The target is an antibiotic biosynthesis monooxygenase from a Steroidobacteraceae bacterium.

Target sequence: MYRIVWEYDVRPEQITQFEQVYSSEGLWAQFFRNSADYIGTELFRATGETRRYITLDRWRSRAAYEAFRKTFAADYAHLDEWCERLVEHERTLGVTDDGKD

Starting nanobody, numbered sequentially along the chain: QVQLQESGGGLVQAGESLRLSCAASGGTSSIATMGWFRQAPGKEREFVASILNDYELTYAMDFVKGRFTISRDNSKNTLYLQMNSLKPEDTAVYYCAAVEQALFRLSEEKVDYWGQGTQVTVSS

Predicted starting complex, target first:
Amino acid sequence: MYRIVWEYDVRPEQITQFEQVYSSEGLWAQFFRNSADYIGTELFRATGETRRYITLDRWRSRAAYEAFRKTFAADYAHLDEWCERLVEHERTLGVTDDGKD
Amino acid sequence: QVQLQESGGGLVQAGESLRLSCAASGGTSSIATMGWFRQAPGKEREFVASILNDYELTYAMDFVKGRFTISRDNSKNTLYLQMNSLKPEDTAVYYCAAVEQALFRLSEEKVDYWGQGTQVTVSS
């Protein structure tokens, strides 16, 4: 299983839309479901009235994720660019890969 | 069953505008993406623009960018295509399309439901 962890500082006026777009049933999850090897996304809000959120994306394998990024590169870039309006900062916290299918 | 009905086509002069409508009915809750395709005489059907139903997120091909605007009225389940600065090469049958998957650039094989089309003719 391949896991990707992201951190976001969300614009205050965009919190409702950010949660809609980044939730486990939101736009990113709907888009990733174009791959049968996408498992799911979890959205977490940091405690203490912050605008800080974390997502955990799960894919069956690194190869599956990389194949998706290649196949849907233009769509991914388009959605990613649109999402810039929702956040002040984003960063990858890291990836984990247990090598299991 | 999702049903799509286009309207608003017609004959216009180059440089004029038209607005196409597509009324959606039936089990539309499964539809994530709607869009427009067009087919000129003797040509393959080509993608024009799309919109995700639950978001203000649109995509349009470069050949119409800046001239065509796709929009949706969620309260009426109606998709629109505002076509400005029309050119003779925009002459085609325009088709409404609905897709259950969330996609931006659509291809014909991914479309789940088609309208019957509306003719747009632009004279020079």

All structures and effects on binding described here are computed predictions, not laboratory measurements.

## Round 1: Y55S

Tyr55, in the binder's CDR2 loop, packs against Gln20, Val21 and Leu27 in the target's helices and forms a hydrogen bond with the Leu27 backbone. Given Y55S, predicted binding drops, and the starting design remains the running best.

The variant has no reliable docked position, so its contacts cannot be read. Serine keeps a hydroxyl group, but is probably too short to stand in for tyrosine.

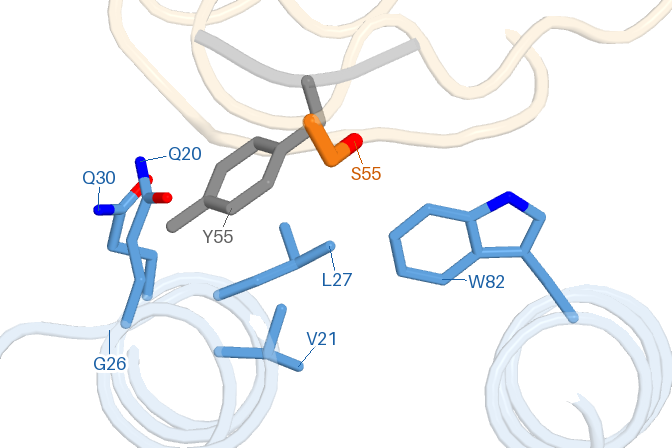
Y55S is overlaid on the earlier design's pose near target Gln20, Val21 and Leu27, with the old side chain gray, the new one orange and target residues blue. The close-ups each come from a single predicted structure, whose polar contacts are dashed; some don't hold up in repeat predictions, and the text doesn't count them.

## Round 2: Y55M

Y55M puts a flexible, nonpolar side chain in place of the same tyrosine, which lies against target Gln20, Val21 and Leu27. Scored against the target, the variant shows a large loss in predicted affinity and is set aside.

No convincing complex emerges. Methionine is longer and more hydrophobic than serine, yet fares worse, which suggests that nonpolar bulk alone does not satisfy this site.

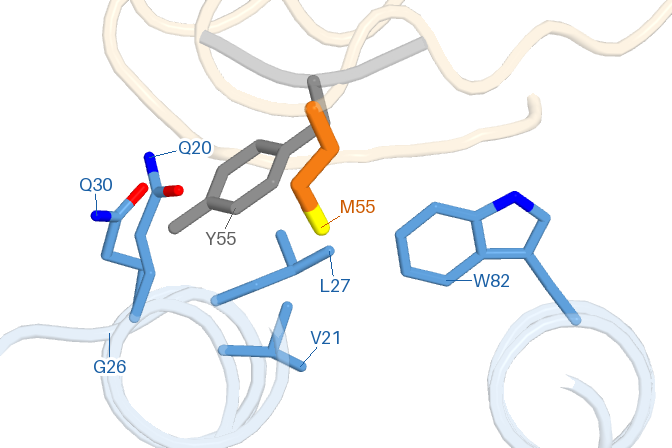
Y55M is overlaid on the earlier design's pose beside target Gln20, Val21 and Leu27.

## Round 3: Y55H/L57F

This round changes two CDR2 residues: Tyr55, at the target's Leu27 patch, and Leu57, which rests on target Trp82. If Y55H/L57F were made, binding would probably be severely compromised, so neither change is kept.

The binder's placement becomes uncertain. Histidine has a shorter reach than tyrosine, and phenylalanine may crowd Trp82, but the two effects cannot be separated.

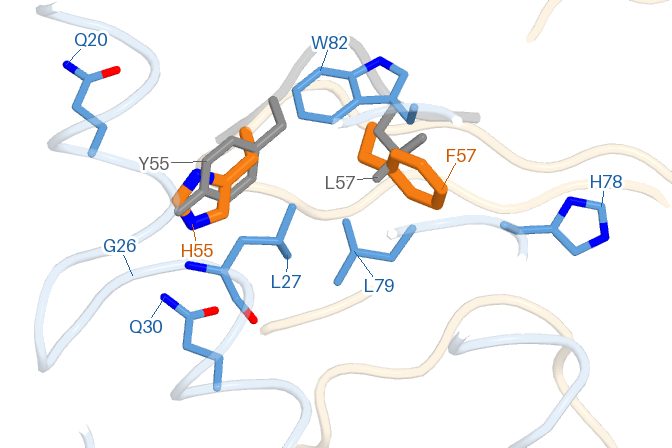
Y55H/L57F is shown with target Gln20, Leu27, His78 and Trp82.

## Round 4: A32Q/Q101D

Binder Ala32, in CDR1, has no consistent contact with the target, while Gln101, in CDR3, forms a hydrogen bond with target Asn34. In silico, A32Q/Q101D should lower affinity sharply, and the running best stands.

Neither new residue can be placed with confidence. Aspartate shortens the side chain at 101 and adds a charge, while glutamine needs more room at 32. Either could be responsible.

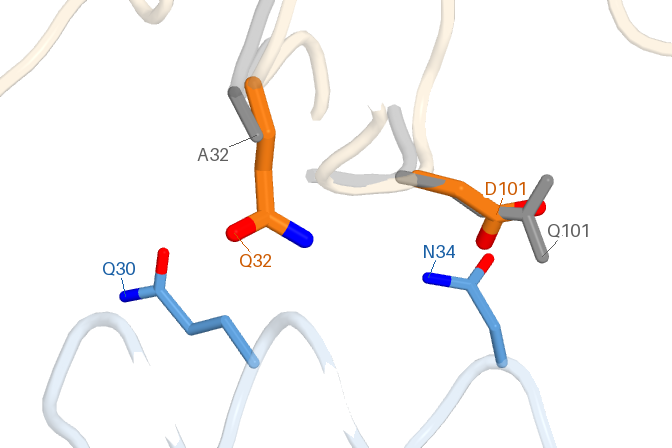
A32Q/Q101D is shown with target Gln30 and Asn34.

## Round 5: A102F

Ala102, in the binder's CDR3, packs against target Gln30, and its backbone forms a hydrogen bond with Asn34. With A102F, the predicted hold on the target is essentially unchanged, and alanine is retained.

Phe102 preserves both interactions and also reaches target Leu27, but binder Leu103 loses its packing against Asn34. The gain and loss may cancel. A backbone hydrogen bond needs no particular side chain, which could help explain the tolerance here.

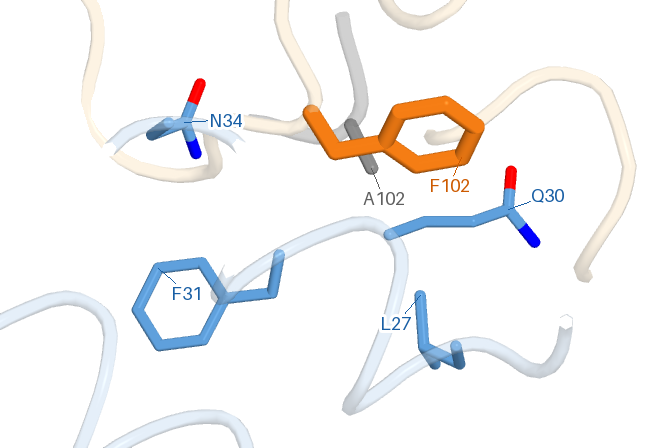
A102F is shown with target Leu27, Gln30, Phe31 and Asn34.

## Round 6: T58H

Binder Thr58, in CDR2, uses its backbone to form a hydrogen bond with target His78. Given T58H, modelled binding drops, and the change is discarded.

The variant finds no dependable binding position. Histidine could make the same backbone bond, so the contacts do not explain the result. Threonine's branched side chain may help hold this stretch of the binder in shape.

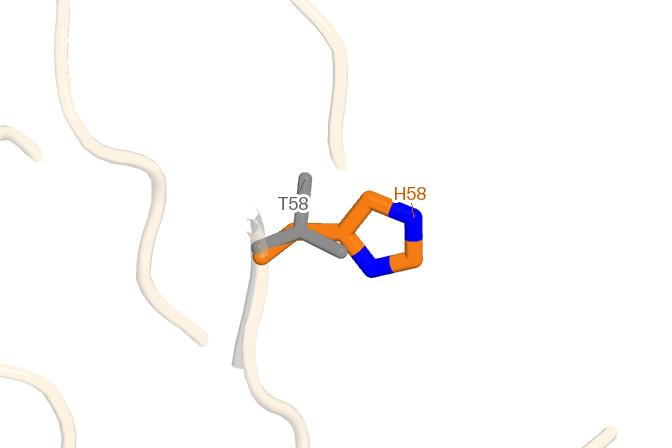
T58H is shown with no target residue close enough to be drawn.

## Round 7: A32P

A32P introduces proline into the binder's CDR1, where alanine makes no lasting contact with the target. The variant shows no appreciable change in predicted affinity and is not carried forward.

Pro32 only grazes target Gln30. The loop apparently accommodates proline's restricted backbone, but so marginal a contact seems to add little.

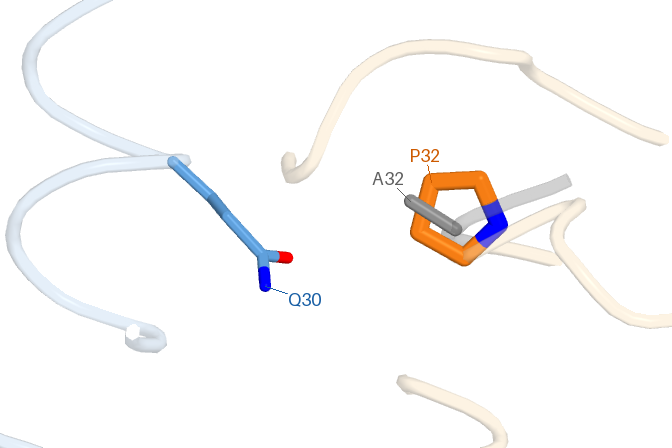
A32P is shown beside target Gln30.

## Round 8: Y55R

Y55R places a long, positively charged side chain where binder Tyr55 meets target Gln20, Val21 and Leu27. If this change were made, binding would probably be badly compromised. The starting design is still the running best.

The complex is too uncertain to assign contacts. Arginine can donate hydrogen bonds, but its charge is likely a poor match for the nonpolar surface of Val21 and Leu27.

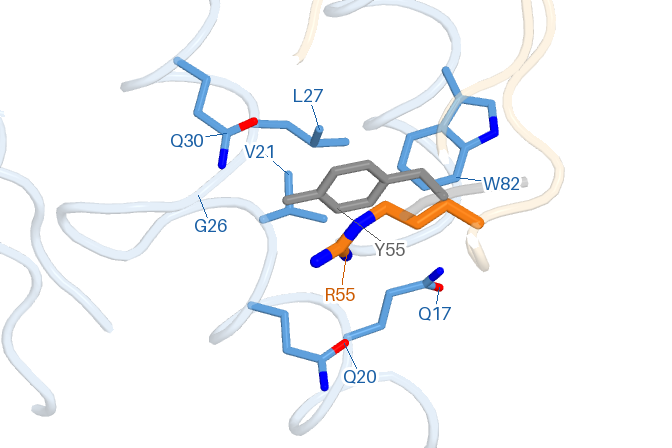
Y55R is shown with target Gln20, Val21, Leu27 and Trp82.

## Round 9: S107R

Ser107, in the binder's CDR3, has no steady partner on the target. In silico, S107R should raise affinity, and this variant becomes the running best.

Arg107 forms a salt bridge with target Asp75 and a hydrogen bond with the backbone of Thr71. Its length and positive charge plausibly let it reach polar groups that serine cannot. Binder Gln101 loses its hydrogen bond to Asn34, but the new interactions appear to outweigh that loss.

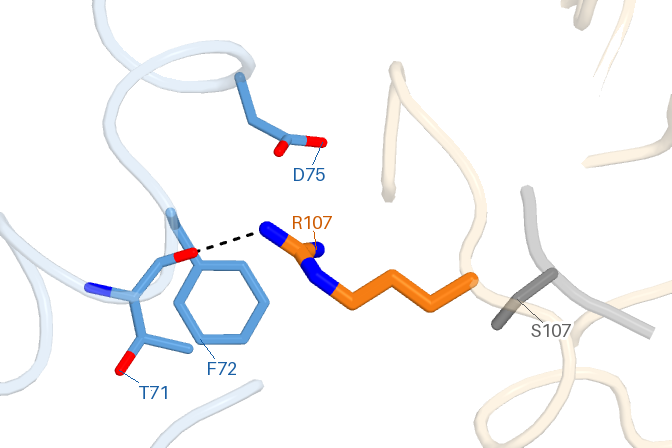
S107R is shown with target Thr71, Phe72 and Asp75.

## Round 10: Y55L

In the running best, which now carries Arg107, binder Tyr55 packs against target Gln20 and Leu27. With Y55L, the predicted hold on the target loosens greatly, and the change is rejected.

No well-defined docking remains. Leucine might seem a natural partner for Leu27, but it lacks tyrosine's length, flat ring and polar tip. As with methionine, hydrophobicity appears insufficient.

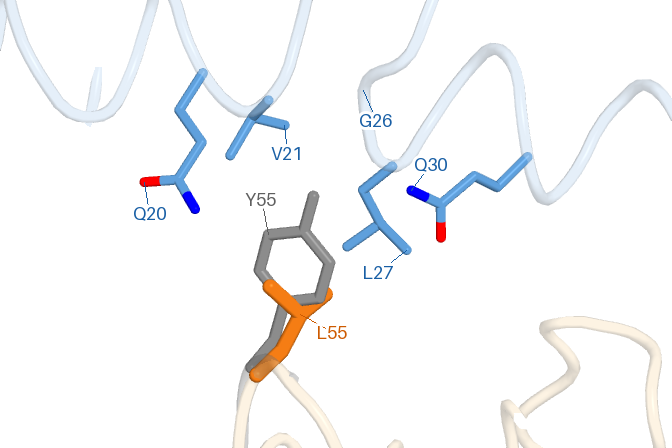
Y55L is overlaid on the earlier design's pose near target Gln20, Val21 and Leu27.

## Round 11: L57K/Y59T

Binder Leu57 lies against target Trp82, and Tyr59, also in CDR2, lies against His78. Given L57K/Y59T, computed binding drops steeply, so both original residues stay.

The variant does not settle reliably on the target. Lysine brings a charge to a nonpolar contact, and threonine removes a ring that covered His78. Both are plausible costs, though this pair cannot show which matters more.

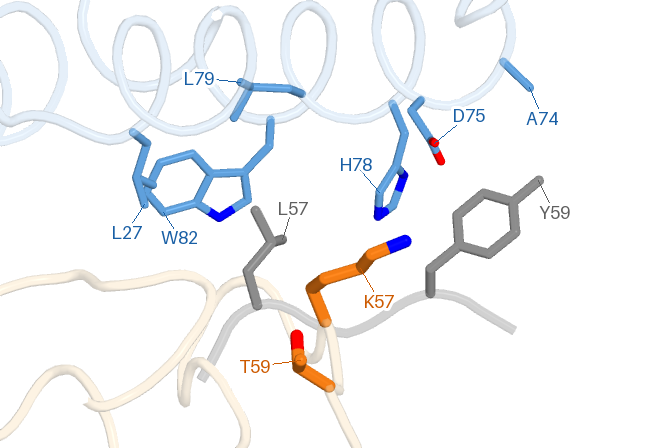
L57K/Y59T is shown with target Leu27, Asp75, His78 and Trp82.

## Round 12: Y55I/R107F

Here the changes fall on binder Tyr55, which touches target Gln20 and Leu27, and Arg107, which bonds to Thr71 and Asp75. Variant Y55I/R107F shows a large loss in predicted affinity and is dropped.

Its position on the target is unresolved. Phenylalanine cannot form a salt bridge, and isoleucine shares the limitations of leucine. Since single changes at 55 have already been very costly, the result says little about 107 itself.

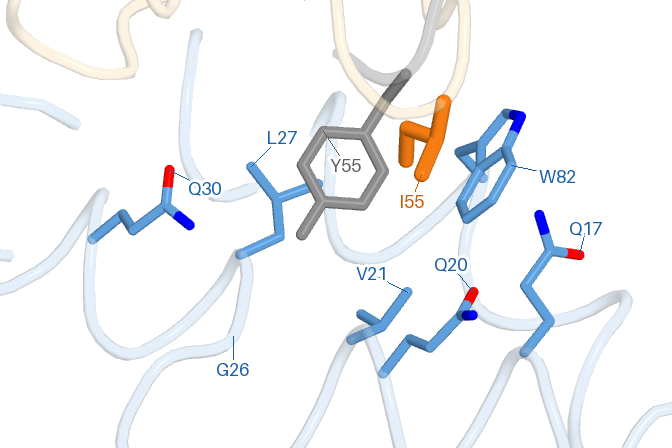
Y55I is shown with target Gln20, Val21, Leu27 and Trp82.

## Round 13: L57I/R105Y

Binder Leu57 packs against target Trp82, while the backbone of Arg105, in CDR3, forms a hydrogen bond with Asp75. If L57I/R105Y were made, binding would probably be improved. Both changes enter the running best.

Ile57 still meets Trp82, Tyr105 keeps the backbone bond, and binder Tyr55 regains contact with target Val21. A subtle repacking of CDR2 may help, but the contacts hardly differ, and neither change can be credited alone.

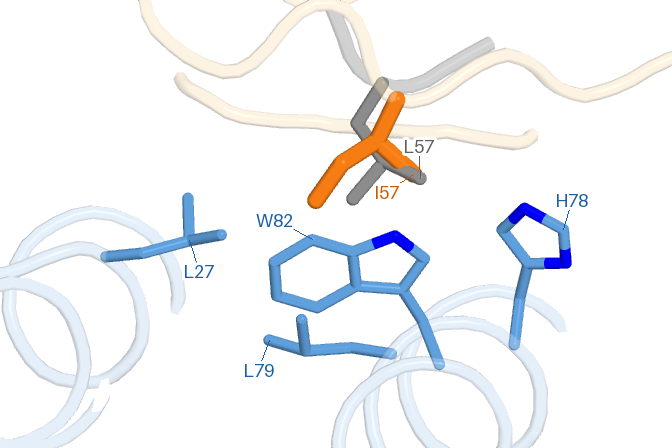
L57I is shown with target Leu27, His78, Leu79 and Trp82.

## Round 14: Y55F

Binder Tyr55 now rests on target Val21 and Leu27, and Y55F removes only its hydroxyl group. In silico, this should lower affinity substantially, so tyrosine is kept.

Phe55 touches Gly26, Leu27 and Gln30 of the target and no longer reaches Val21. The shift suggests that the hydroxyl helps seat the ring. That remains an inference, because Tyr55 shows no steady hydrogen bond to the target in the running best.

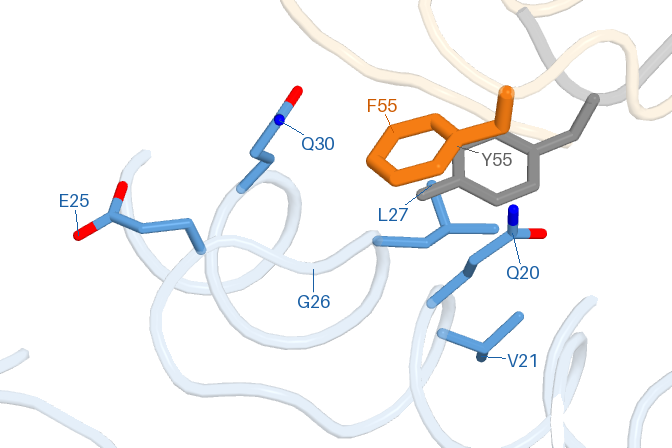
Y55F is shown with target Val21, Gly26, Leu27 and Gln30.

## Round 15: F104W

Phe104, in the binder's CDR3, packs against target Asp75, His78 and Leu79, and its backbone forms a hydrogen bond with Asp75. With F104W, the modelled hold on the target loosens markedly, and the running best is unaltered.

No trustworthy arrangement of the two proteins is found. Tryptophan is also aromatic, but its double ring may be too large for the space along this helix.

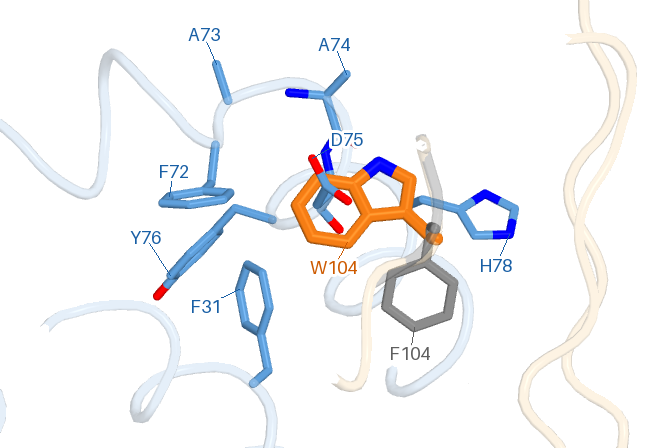
F104W is overlaid on the earlier design's pose near target Phe31, Phe72, Asp75 and His78.

## Round 16: D54E

Asp54, next to Tyr55 in the binder's CDR2, makes no regular contact with the target. Given D54E, predicted binding rises, and the variant becomes the running best.

Glu54 keeps the negative charge and just brushes target Gln30, while Tyr55 gains contact with target Trp82. The benefit may therefore be indirect, with the longer side chain letting the loop seat its tyrosine more fully.

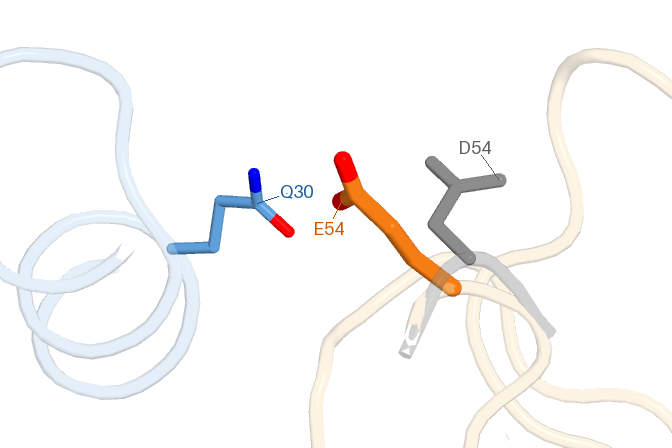
D54E is shown beside target Gln30.

## Round 17: Y55F

Y55F is now made alongside Glu54, in a design where binder Tyr55 packs against target Val21, Leu27 and Trp82. The variant shows a large loss in predicted affinity and is not adopted.

This time the model cannot place the binder with any assurance. Two losses in different backgrounds strengthen the inference that the ring needs its hydroxyl.

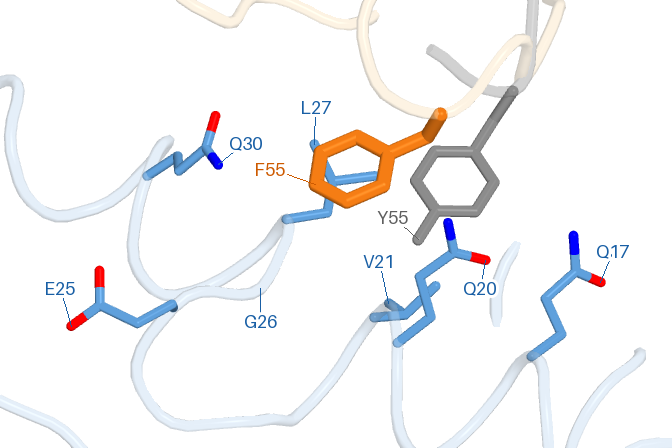
Y55F is shown with target Gln20, Val21, Leu27 and Gln30.

## The resulting design

The best design overall carries D54E/L57I/R105Y/S107R. Its predicted binding is far better than that of the starting nanobody, and its interface is modelled with confidence.

Final sequence: QVQLQESGGGLVQAGESLRLSCAASGGTSSIATMGWFRQAPGKEREFVASILNEYEITYAMDFVKGRFTISRDNSKNTLYLQMNSLKPEDTAVYYCAAVEQALFYLREEKVDYWGQGTQVTVSS

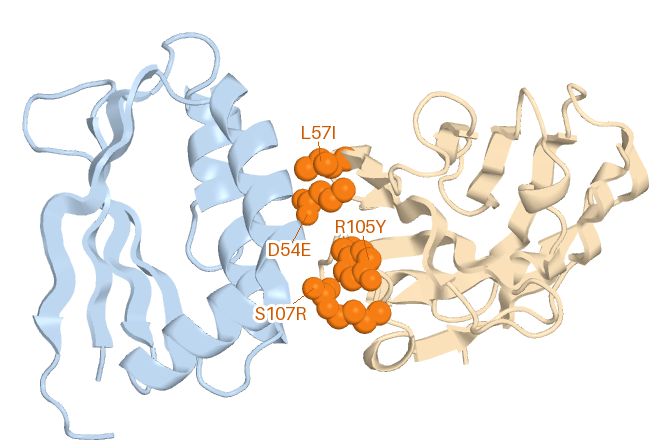
The whole final complex is shown with the target pale blue, the binder pale orange and the side chains that differ from the start as orange spheres.

## What the predictions favor

The target offers a helical surface that the binder covers with two loops. In CDR2, the predictions favor tyrosine at 55, against target Val21, Leu27 and Trp82. Every replacement tested alone lowers predicted binding, even phenylalanine. Around it, Leu52 meets target Leu27, an aliphatic residue at 57 meets Trp82, and Thr58 and Tyr59 engage His78. Glutamate is preferred to aspartate at 54, perhaps for its effect on Tyr55.

In CDR3, the predictions favor phenylalanine at 104, against target Asp75, His78 and Leu79, and arginine at 107, which pairs with Asp75, bonds to the Thr71 backbone and packs on Phe72. The backbones of binder residues 104 and 105 also bond to Asp75. Nearby, binder Gln101 and Ala102 engage target Asn34, and Leu103 covers Phe31, Asn34 and Phe72. Phenylalanine at 102 and proline at 32 are tolerated without predicted benefit.

The changes to avoid are replacing Tyr55, enlarging Phe104 to tryptophan and putting histidine at 58. A32Q/Q101D and L57K/Y59T are also disfavored, though only tested as pairs. Overall, the predictions favor preserving the aromatic residues at 55 and 104 and refining the positions around them.